Tuning a nanobody against natural cytotoxicity triggering receptor 3

The target is natural cytotoxicity triggering receptor 3 from Anura, possibly a single domain of it: MRGLALLLLLGALRGCLLQNIRVSQIPAVSATEGSTVTLQCHYTLSSTEKGTAGWYRWYRHVLGGPEVSNDSGNFMGRVSRAFQNEFINNRSASIQLHRVQISDTGMFICEVTLEPNPQGHGNGTFLTVTADVTES

The starting binder is a nanobody of 120 residues: QVQLQESGGGSVQAGGSLRLSCVASGSIGMILRMDWYRQAPGKQRELVAGIYASGITRYGDFVKGRFTISRDNAKNTVYLQMDSLKPEDTAVYYCAAAVTYNGGPPKTYWGHGTQVTVSS

In silico complex, binder last:
């Protein structure tokens, strides 16, 4: 019984090692209201070969939460994304958030998907947006 | 955005062969994969074969080595070589492409389909 269970476990571990991705985000970033901030995200692959195709998403608050998109939602018109060649060749899934607002303060999570695999996510970046301190 | 056009369908006797082609055109973006699906009347659409941008291929269980998917990147074309055809292979065959723009989540585009009829 133990020998069979160990063999199955070793097989599962070998499968995980063949499909590794690490997604890295800067843990915290600060910006002044109205400015542009870069939310950095990069990935690395355990097998050193370049990925050939994939895509990425950014989520607000938690993984699987509201998507940070230039095309809809609270961030419409304020998001710039790395182009596909930067994503594949430079392993960058970074975005820029323009005209940041106090209400943008909070957690942003990067998720990277390569086809057919692997997929992973970062640990999140906490953005702090502070008011522009000018005398009234 | 992407337009897909299938060709190469037709009628053939059981045991025969056909080669389907699918050409992608328009604002192509980055193609993540191209697939062939089929649908017989009253049946659900099912995967026949697919090829990822990496070149990795996949096949439906019913294919059992009879079909081969390939790609010509210079022509934005995917092919399905169908050998040892059976009457059960009679269906409309659809090309599909999963495409991303600016690294965003993929959108799937479908061709209009090409009829394959296999007579016993």
């Amino acid at each position: 019984m133990r020998g069979l269970a160990l063999l199955l476990l070793l097989g599962a571990l070998r499968g995980c090692l063949l499909q590794n991705i690490r997604v890295s985000q800067i843990p915290a970033v600060s910006a002044t209201e109205g400015s542009t901030v870069t939310l950095q995200c990069h990935y690395t692959l355990s097998s050193t070969e370049k990925g050939t195709a994939g895509w990425y998403r950014w989520y607000r608050h938690v993984l699987g939460g509201p998507e940070v998109s230039n095309d809809s939602g609270n961030f419409m018109g304020r998001v710039s994304r790395a182009f596909q060649n930067e994503f594949i060749n430079n392993r960058s899934a970074s975005i820029q958030l323009h005209r940041v607002q106090i209400s943008d303060t909070g957690m942003f999570i990067c998720e990277v998907t390569l086809e057919p695999n692997p997929q992973g996510h970062g640990n999140g970046t906490f953005l702090t947006v502070t008011a522009d301190v000018t005398e009234s | 955005q992407v337009q897909l056009q299938e060709s190469g369908g037709g009628s053939v006797q059981a045991g025969g062969s056909l080669r389907l082609s699918c050409v992608a055109s328009g604002s192509i973006g980055m193609i993540l994969r191209m697939d062939w699906y089929r649908q017989a009347p009253g049946k659900q659409r099912e995967l026949v074969a697919g090829i990822y941008a990496s070149g990795i291929t996949r096949y439906g269980d019913f294919v059992k080595g009879r079909f081969t998917i390939s790609r010509d990147n210079a022509k934005n074309t995917v092919y399905l070589q169908m050998d040892s055809l059976k009457p059960e292979d009679t269906a409309v065959y659809y090309c599909a492409a999963a495409v991303t723009y600016n690294g965003g989540p993929p959108k799937t585009y479908w061709g209009h389909g090409t009829q394959v009829t296999v007579s016993s």

The site on the target comprises strand residues G54 to R57 and R81, helical residues Q84, F87 and I88, and loop residues including G51 to A53, D71, F83, E115 and P116. The binder meets it with three loops, CDR1, CDR2 and CDR3. Numbering runs sequentially along each chain, following no antibody scheme, and every mutation is in the binder. All structures and outcomes here are computed, and none is measured.

What happens if we combine I31V in CDR1 with G103D in CDR3? Predicted binding is reduced, so we keep the starting design. Residue 31 only grazes target A53 either way. G103 makes backbone hydrogen bonds to target Y56, R81 and Q84, whereas aspartate loses them and sits near target D71. Lost bonds and repulsion between negative charges are plausible causes, though neither mutation is tested alone.

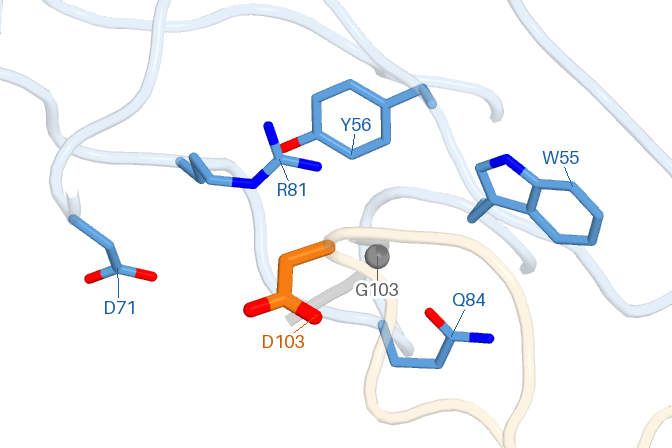
G103D near target Y56, D71, R81 and Q84, with the old side chain gray, the new one orange and target residues blue. In every panel, a dashed line is a polar contact in that particular model; the discussion ignores those that don't recur across predictions.

Does S54T in CDR2 make a difference? Predicted binding is unchanged, and serine stays. Serine brushes target T52 and P116, while threonine, with its extra methyl group, rests against target G51, apparently to little effect.

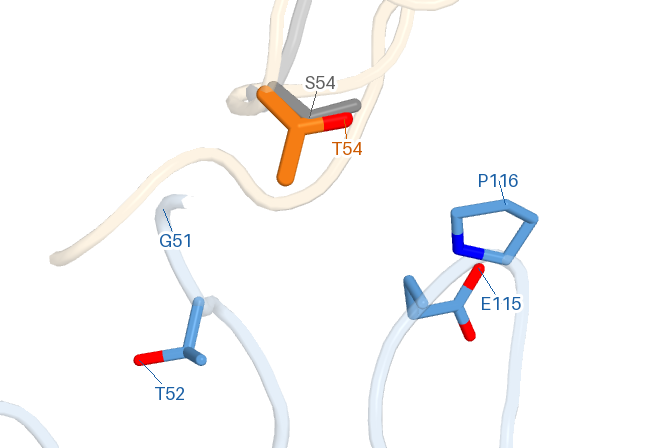
S54T beside target G51, T52, E115 and P116.

What about T100S with G103R, both in CDR3? This variant ranks far worse and is dropped. T100 lightly touches target G54, W55 and Q84, and G103 supplies its backbone bonds, but the variant has no reliable placement on the target. Arginine may be too large here, although we have no new contacts to judge by.

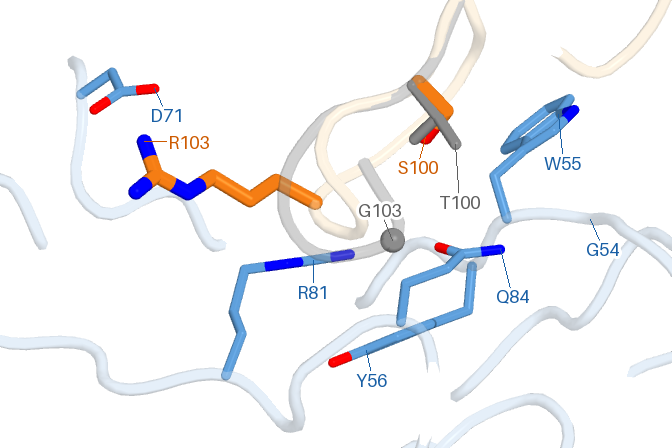
G103R and T100S laid onto the earlier design's pose, near target W55, Y56, R81 and Q84.

How does M30F in CDR1 fare? It comes out ahead in the prediction and becomes our working design. Methionine lies against target Q84, while phenylalanine also reaches target A53 and I88. The ring seems to cover more nonpolar surface by the helix, outweighing the loss of binder L32's packing against target E115.

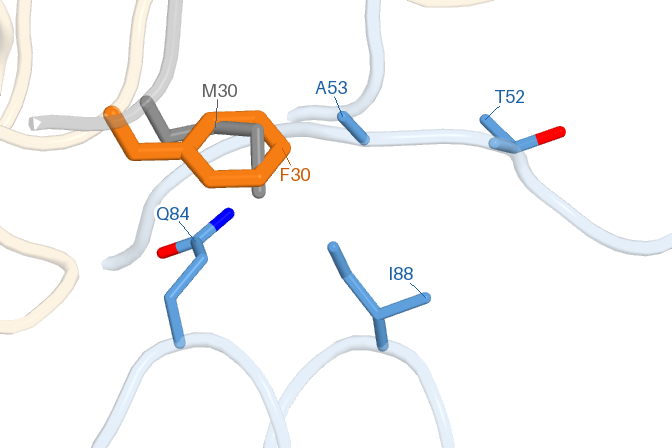
M30F beside target A53, Q84 and I88.

Suppose we pair S54T with G104M in CDR3: what then? The predicted effect is positive, and both mutations are kept. Residue 54 goes from skimming target G51 to skimming T52, A53 and E115 as well. G104 hardly meets the target, whereas methionine lies against target R81, whose side chain offers a nonpolar stem. Since S54T alone was neutral earlier, G104M probably supplies the gain.

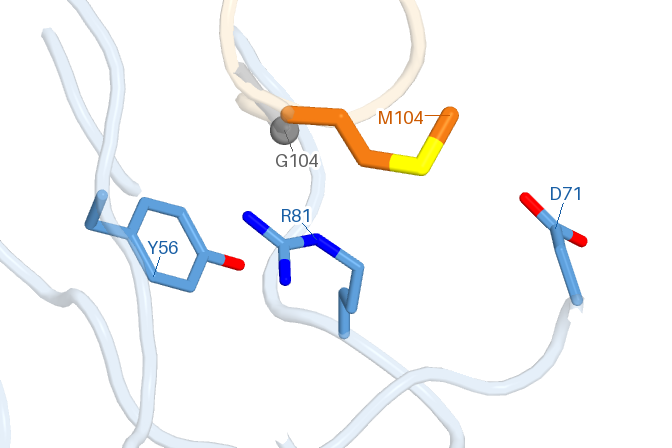
G104M near target Y56, D71 and R81.

Where do T100S and N102G, both in CDR3, leave us? Far behind in the prediction, so neither is retained. Serine keeps a faint contact with target Q84 but loses those with G54 and W55, and glycine preserves residue 102's backbone hydrogen bond to target R81. These small differences do not explain so large a drop; a loosened loop is one possibility.

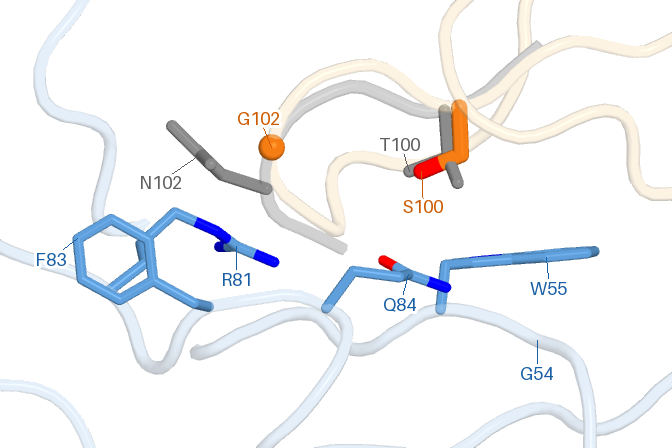
N102G and T100S near target G54, W55, R81 and Q84.

What follows from replacing the CDR3 prolines, with P105A and P106N? The pair is expected to reduce affinity greatly, and the prolines stay. Alanine still sits against target W55 and R57, while asparagine trades P106's packing on target W55 for a hydrogen bond to E115. That bond may be poor compensation for lost ring packing and backbone stiffness.

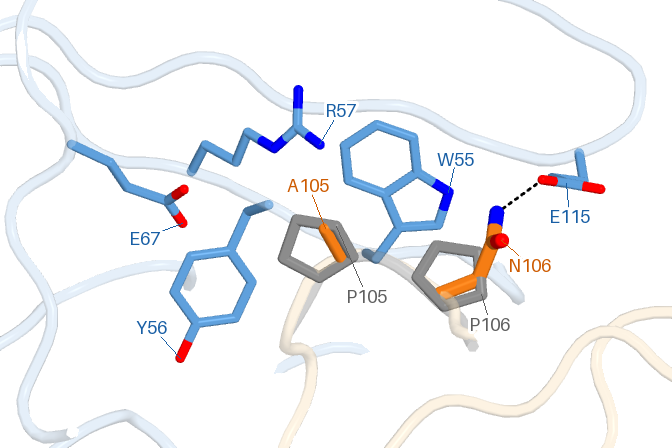
P105A and P106N beside target W55, R57 and E115.

What does Y52E do in CDR2? Predicted binding is sharply reduced, and we keep tyrosine. Its ring lies against target E115 and P116, whereas the variant cannot be placed with confidence. Glutamate probably both removes that packing and brings a negative charge toward the target's E115.

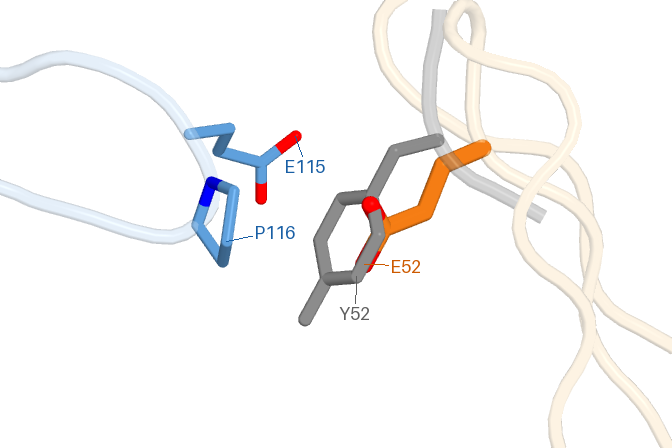
Y52E with target E115 and P116.

Does a longer side chain, T54M, change anything? The variant ranks about the same, so threonine remains. Methionine turns glancing contacts with target G51 and T52 into closer packing, but this stretch of loop seems to offer little reward for it.

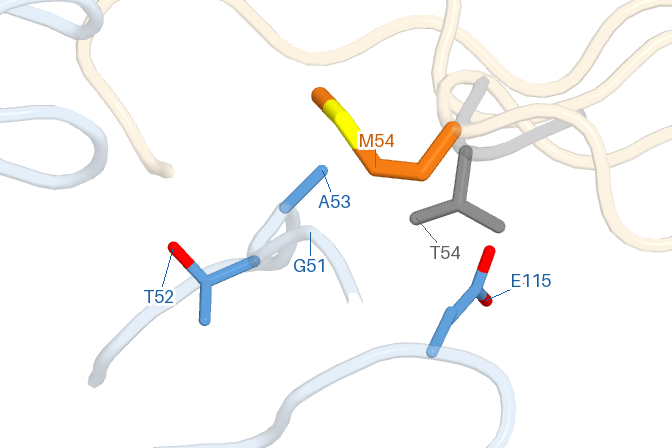
T54M beside target G51, T52, A53 and E115.

And R33F in CDR1? The predicted effect is strongly negative, and arginine stays. R33 forms a salt bridge with target E115. Phenylalanine still touches that glutamate but cannot balance its charge, which suggests that the charge pairing is what matters.

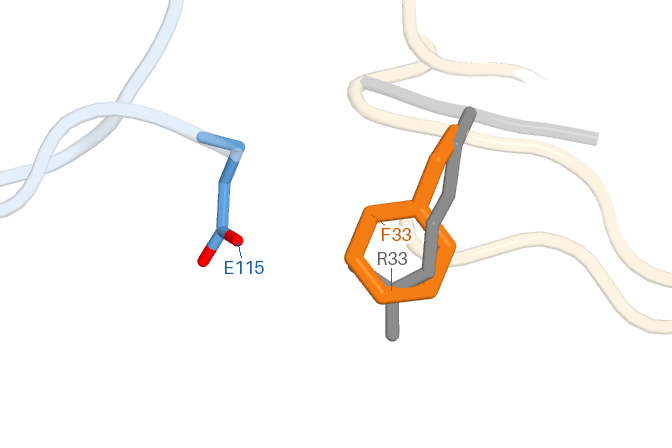
R33F facing target E115.

What if L32Y in CDR1 accompanies Y52E? The variant ranks far worse and is set aside. In the working design, L32 nestles against target A53, G54, W55 and E115, and Y52 against target E115 and P116. The variant has no dependable modelled pose. Y52E alone already does comparable damage, so we cannot judge L32Y.

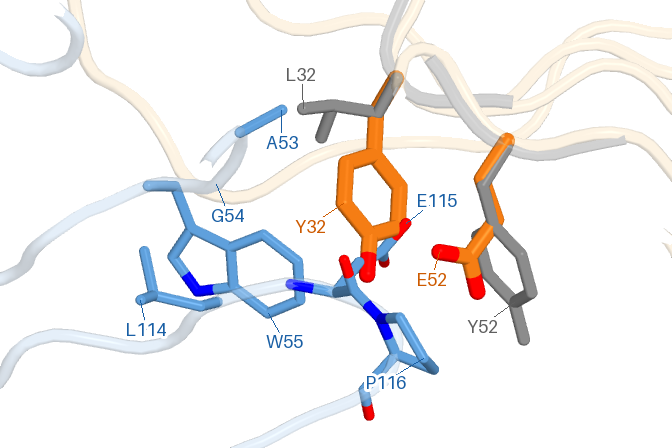
L32Y and Y52E laid onto the earlier design's pose, near target A53, W55, E115 and P116.

How about a negative charge in CDR3, through N102D? The prediction is level, and asparagine is retained. Both residues hydrogen-bond to target R81 through their backbone, which may be why swapping these similarly shaped side chains matters little.

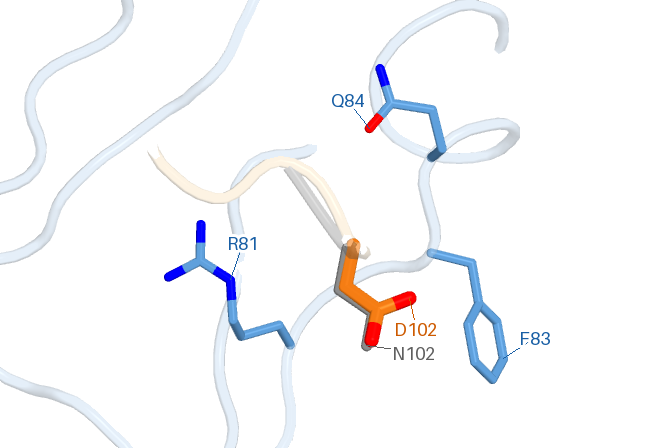
N102D near target R81, F83 and Q84.

What should we expect from Y101F with G103V in CDR3? Predicted binding is improved, and both enter the working design. Residue 101 makes no lasting target contact in either form. Valine gives up glycine's bond to target Q84, keeps the backbone bonds to Y56 and R81, and settles among target W55, Y56, F83, Q84 and F87. Filling this largely aromatic pocket is a plausible benefit, though Y101F could also contribute indirectly.

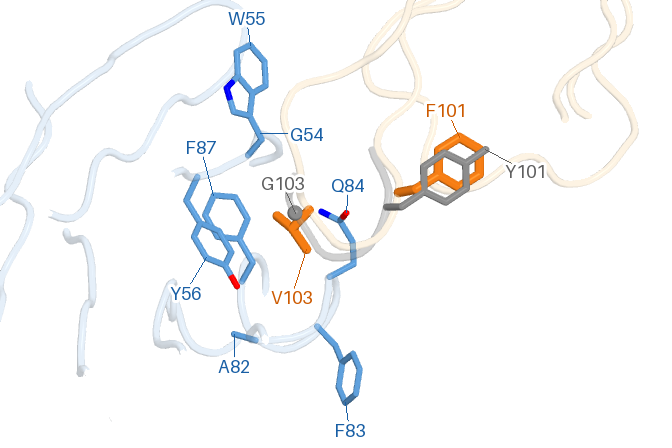
G103V and Y101F with target W55, Y56, F83, Q84 and F87.

What does one more carbon do, in V103I? It is expected to reduce affinity, so valine stays. Isoleucine keeps the backbone bonds and most of the packing, but loses target F83. The pocket appears sensitive to size and shape.

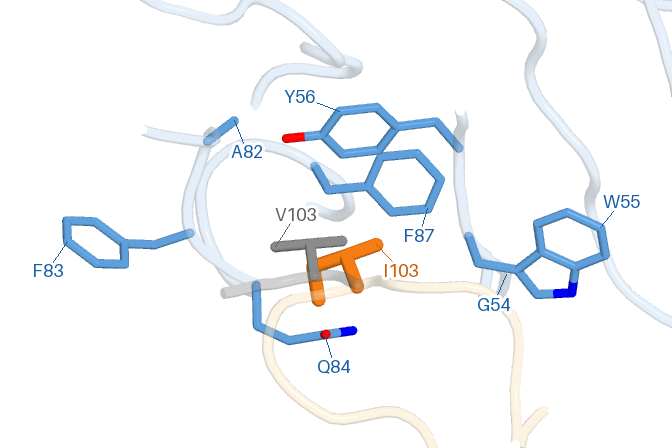
V103I among target W55, Y56, F83, Q84 and F87.

How does P105L in CDR3 compare? Predicted binding is unchanged, and we keep proline. Leucine holds the contact with target W55 and lets go of R57, so neither the proline ring at 105 nor its R57 contact seems essential.

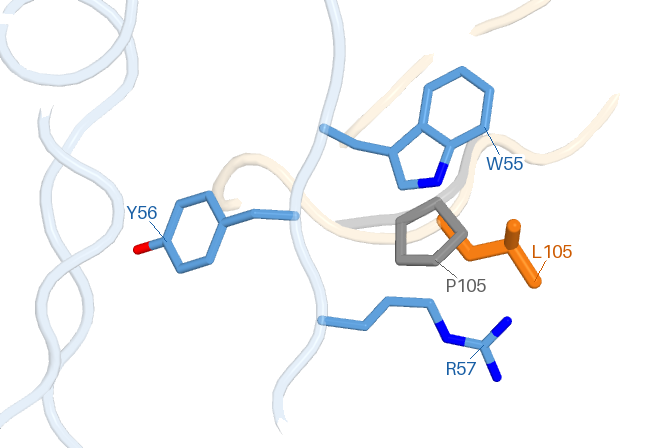
P105L beside target W55, Y56 and R57.

What if we introduce a proline, with V103P? The variant comes out behind in the prediction and is dropped. Proline touches the same target residues as valine and retains backbone bonds to Y56 and R81, so the contacts do not explain the result. Its ring may strain the loop.

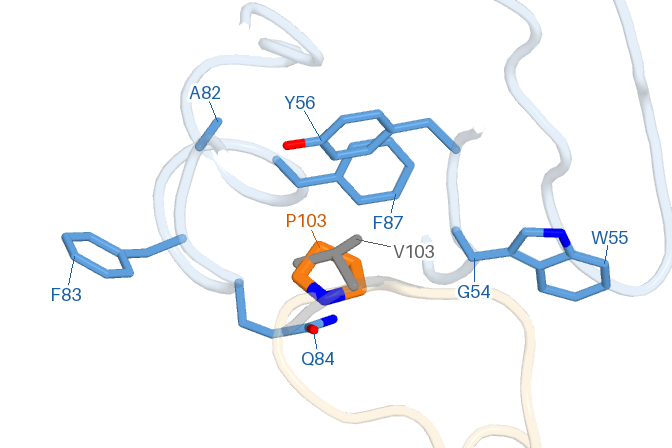
V103P among target W55, Y56, F83, Q84 and F87.

What comes of F30L in CDR1 with I56L in CDR2? The predicted effect is negative, and neither is kept. Residue 56 rests on target P116 either way. L30 keeps target Q84 but no longer reaches I88, and binder V103 loses its packing against target F83. Reduced coverage around the helix could be responsible, but the two mutations are not separated.

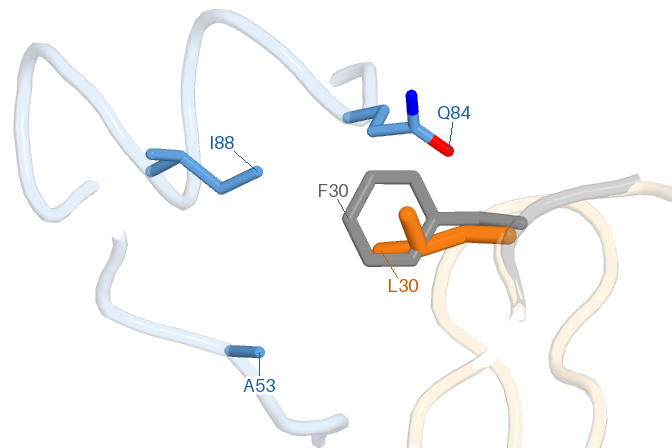
F30L beside target A53, Q84 and I88.

How do V103G and M104S fare together in CDR3? They rank worse, leaving the working design as it is. Glycine regains the backbone bond to target Q84 but vacates the pocket, and serine replaces methionine's packing on target R81 with a hydrogen bond. Across this pair, nonpolar packing appears to be worth more than the added bonds.

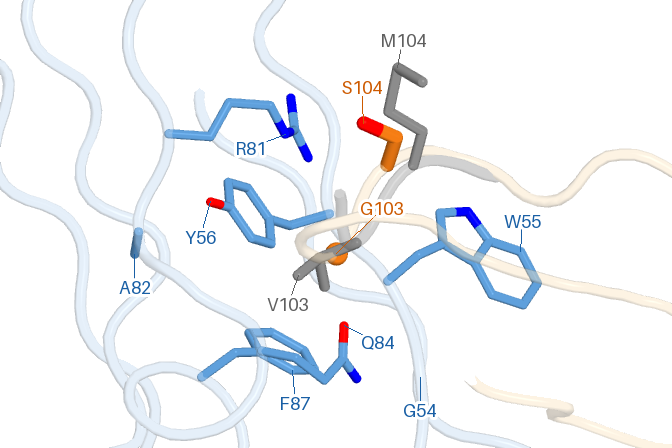
V103G and M104S near target W55, Y56, R81, Q84 and F87.

The best design overall carries M30F, S54T, Y101F, G103V and G104M. It ranks far better than the start, and its interface is predicted with confidence. Its sequence is: QVQLQESGGGSVQAGGSLRLSCVASGSIGFILRMDWYRQAPGKQRELVAGIYATGITRYGDFVKGRFTISRDNAKNTVYLQMDSLKPEDTAVYYCAAAVTFNVMPPKTYWGHGTQVTVSS

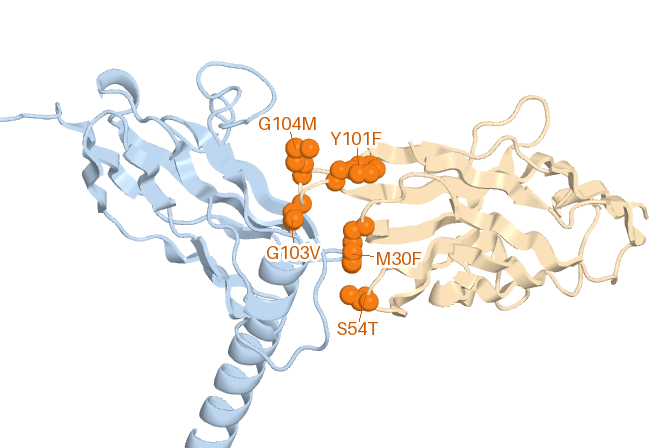
The final complex, with the target pale blue, the binder pale orange and side chains that differ from the start as orange spheres.

So what does this target want from a binder? Around target E115 and P116, the predictions favor a positive charge at binder position 33 and an aromatic ring at 52. Near the target's helix, they favor phenylalanine at binder position 30 and compact, nonpolar valine at 103, whose backbone bonds to target Y56 and R81. Methionine at 104 probably helps by lying against target R81. Binder L32, P105 and P106 cover target W55, with leucine tolerated at 105. Binder position 54 accepts serine, threonine or methionine, and 102 accepts asparagine or aspartate.

The predictions argue against glutamate at 52, giving up the salt bridge at 33, and replacing valine at 103 with isoleucine or proline. With less certainty, since these changes come only in pairs, they also disfavor a charge at 103, trimming the side chains at 100 and 102, and replacing both CDR3 prolines at once.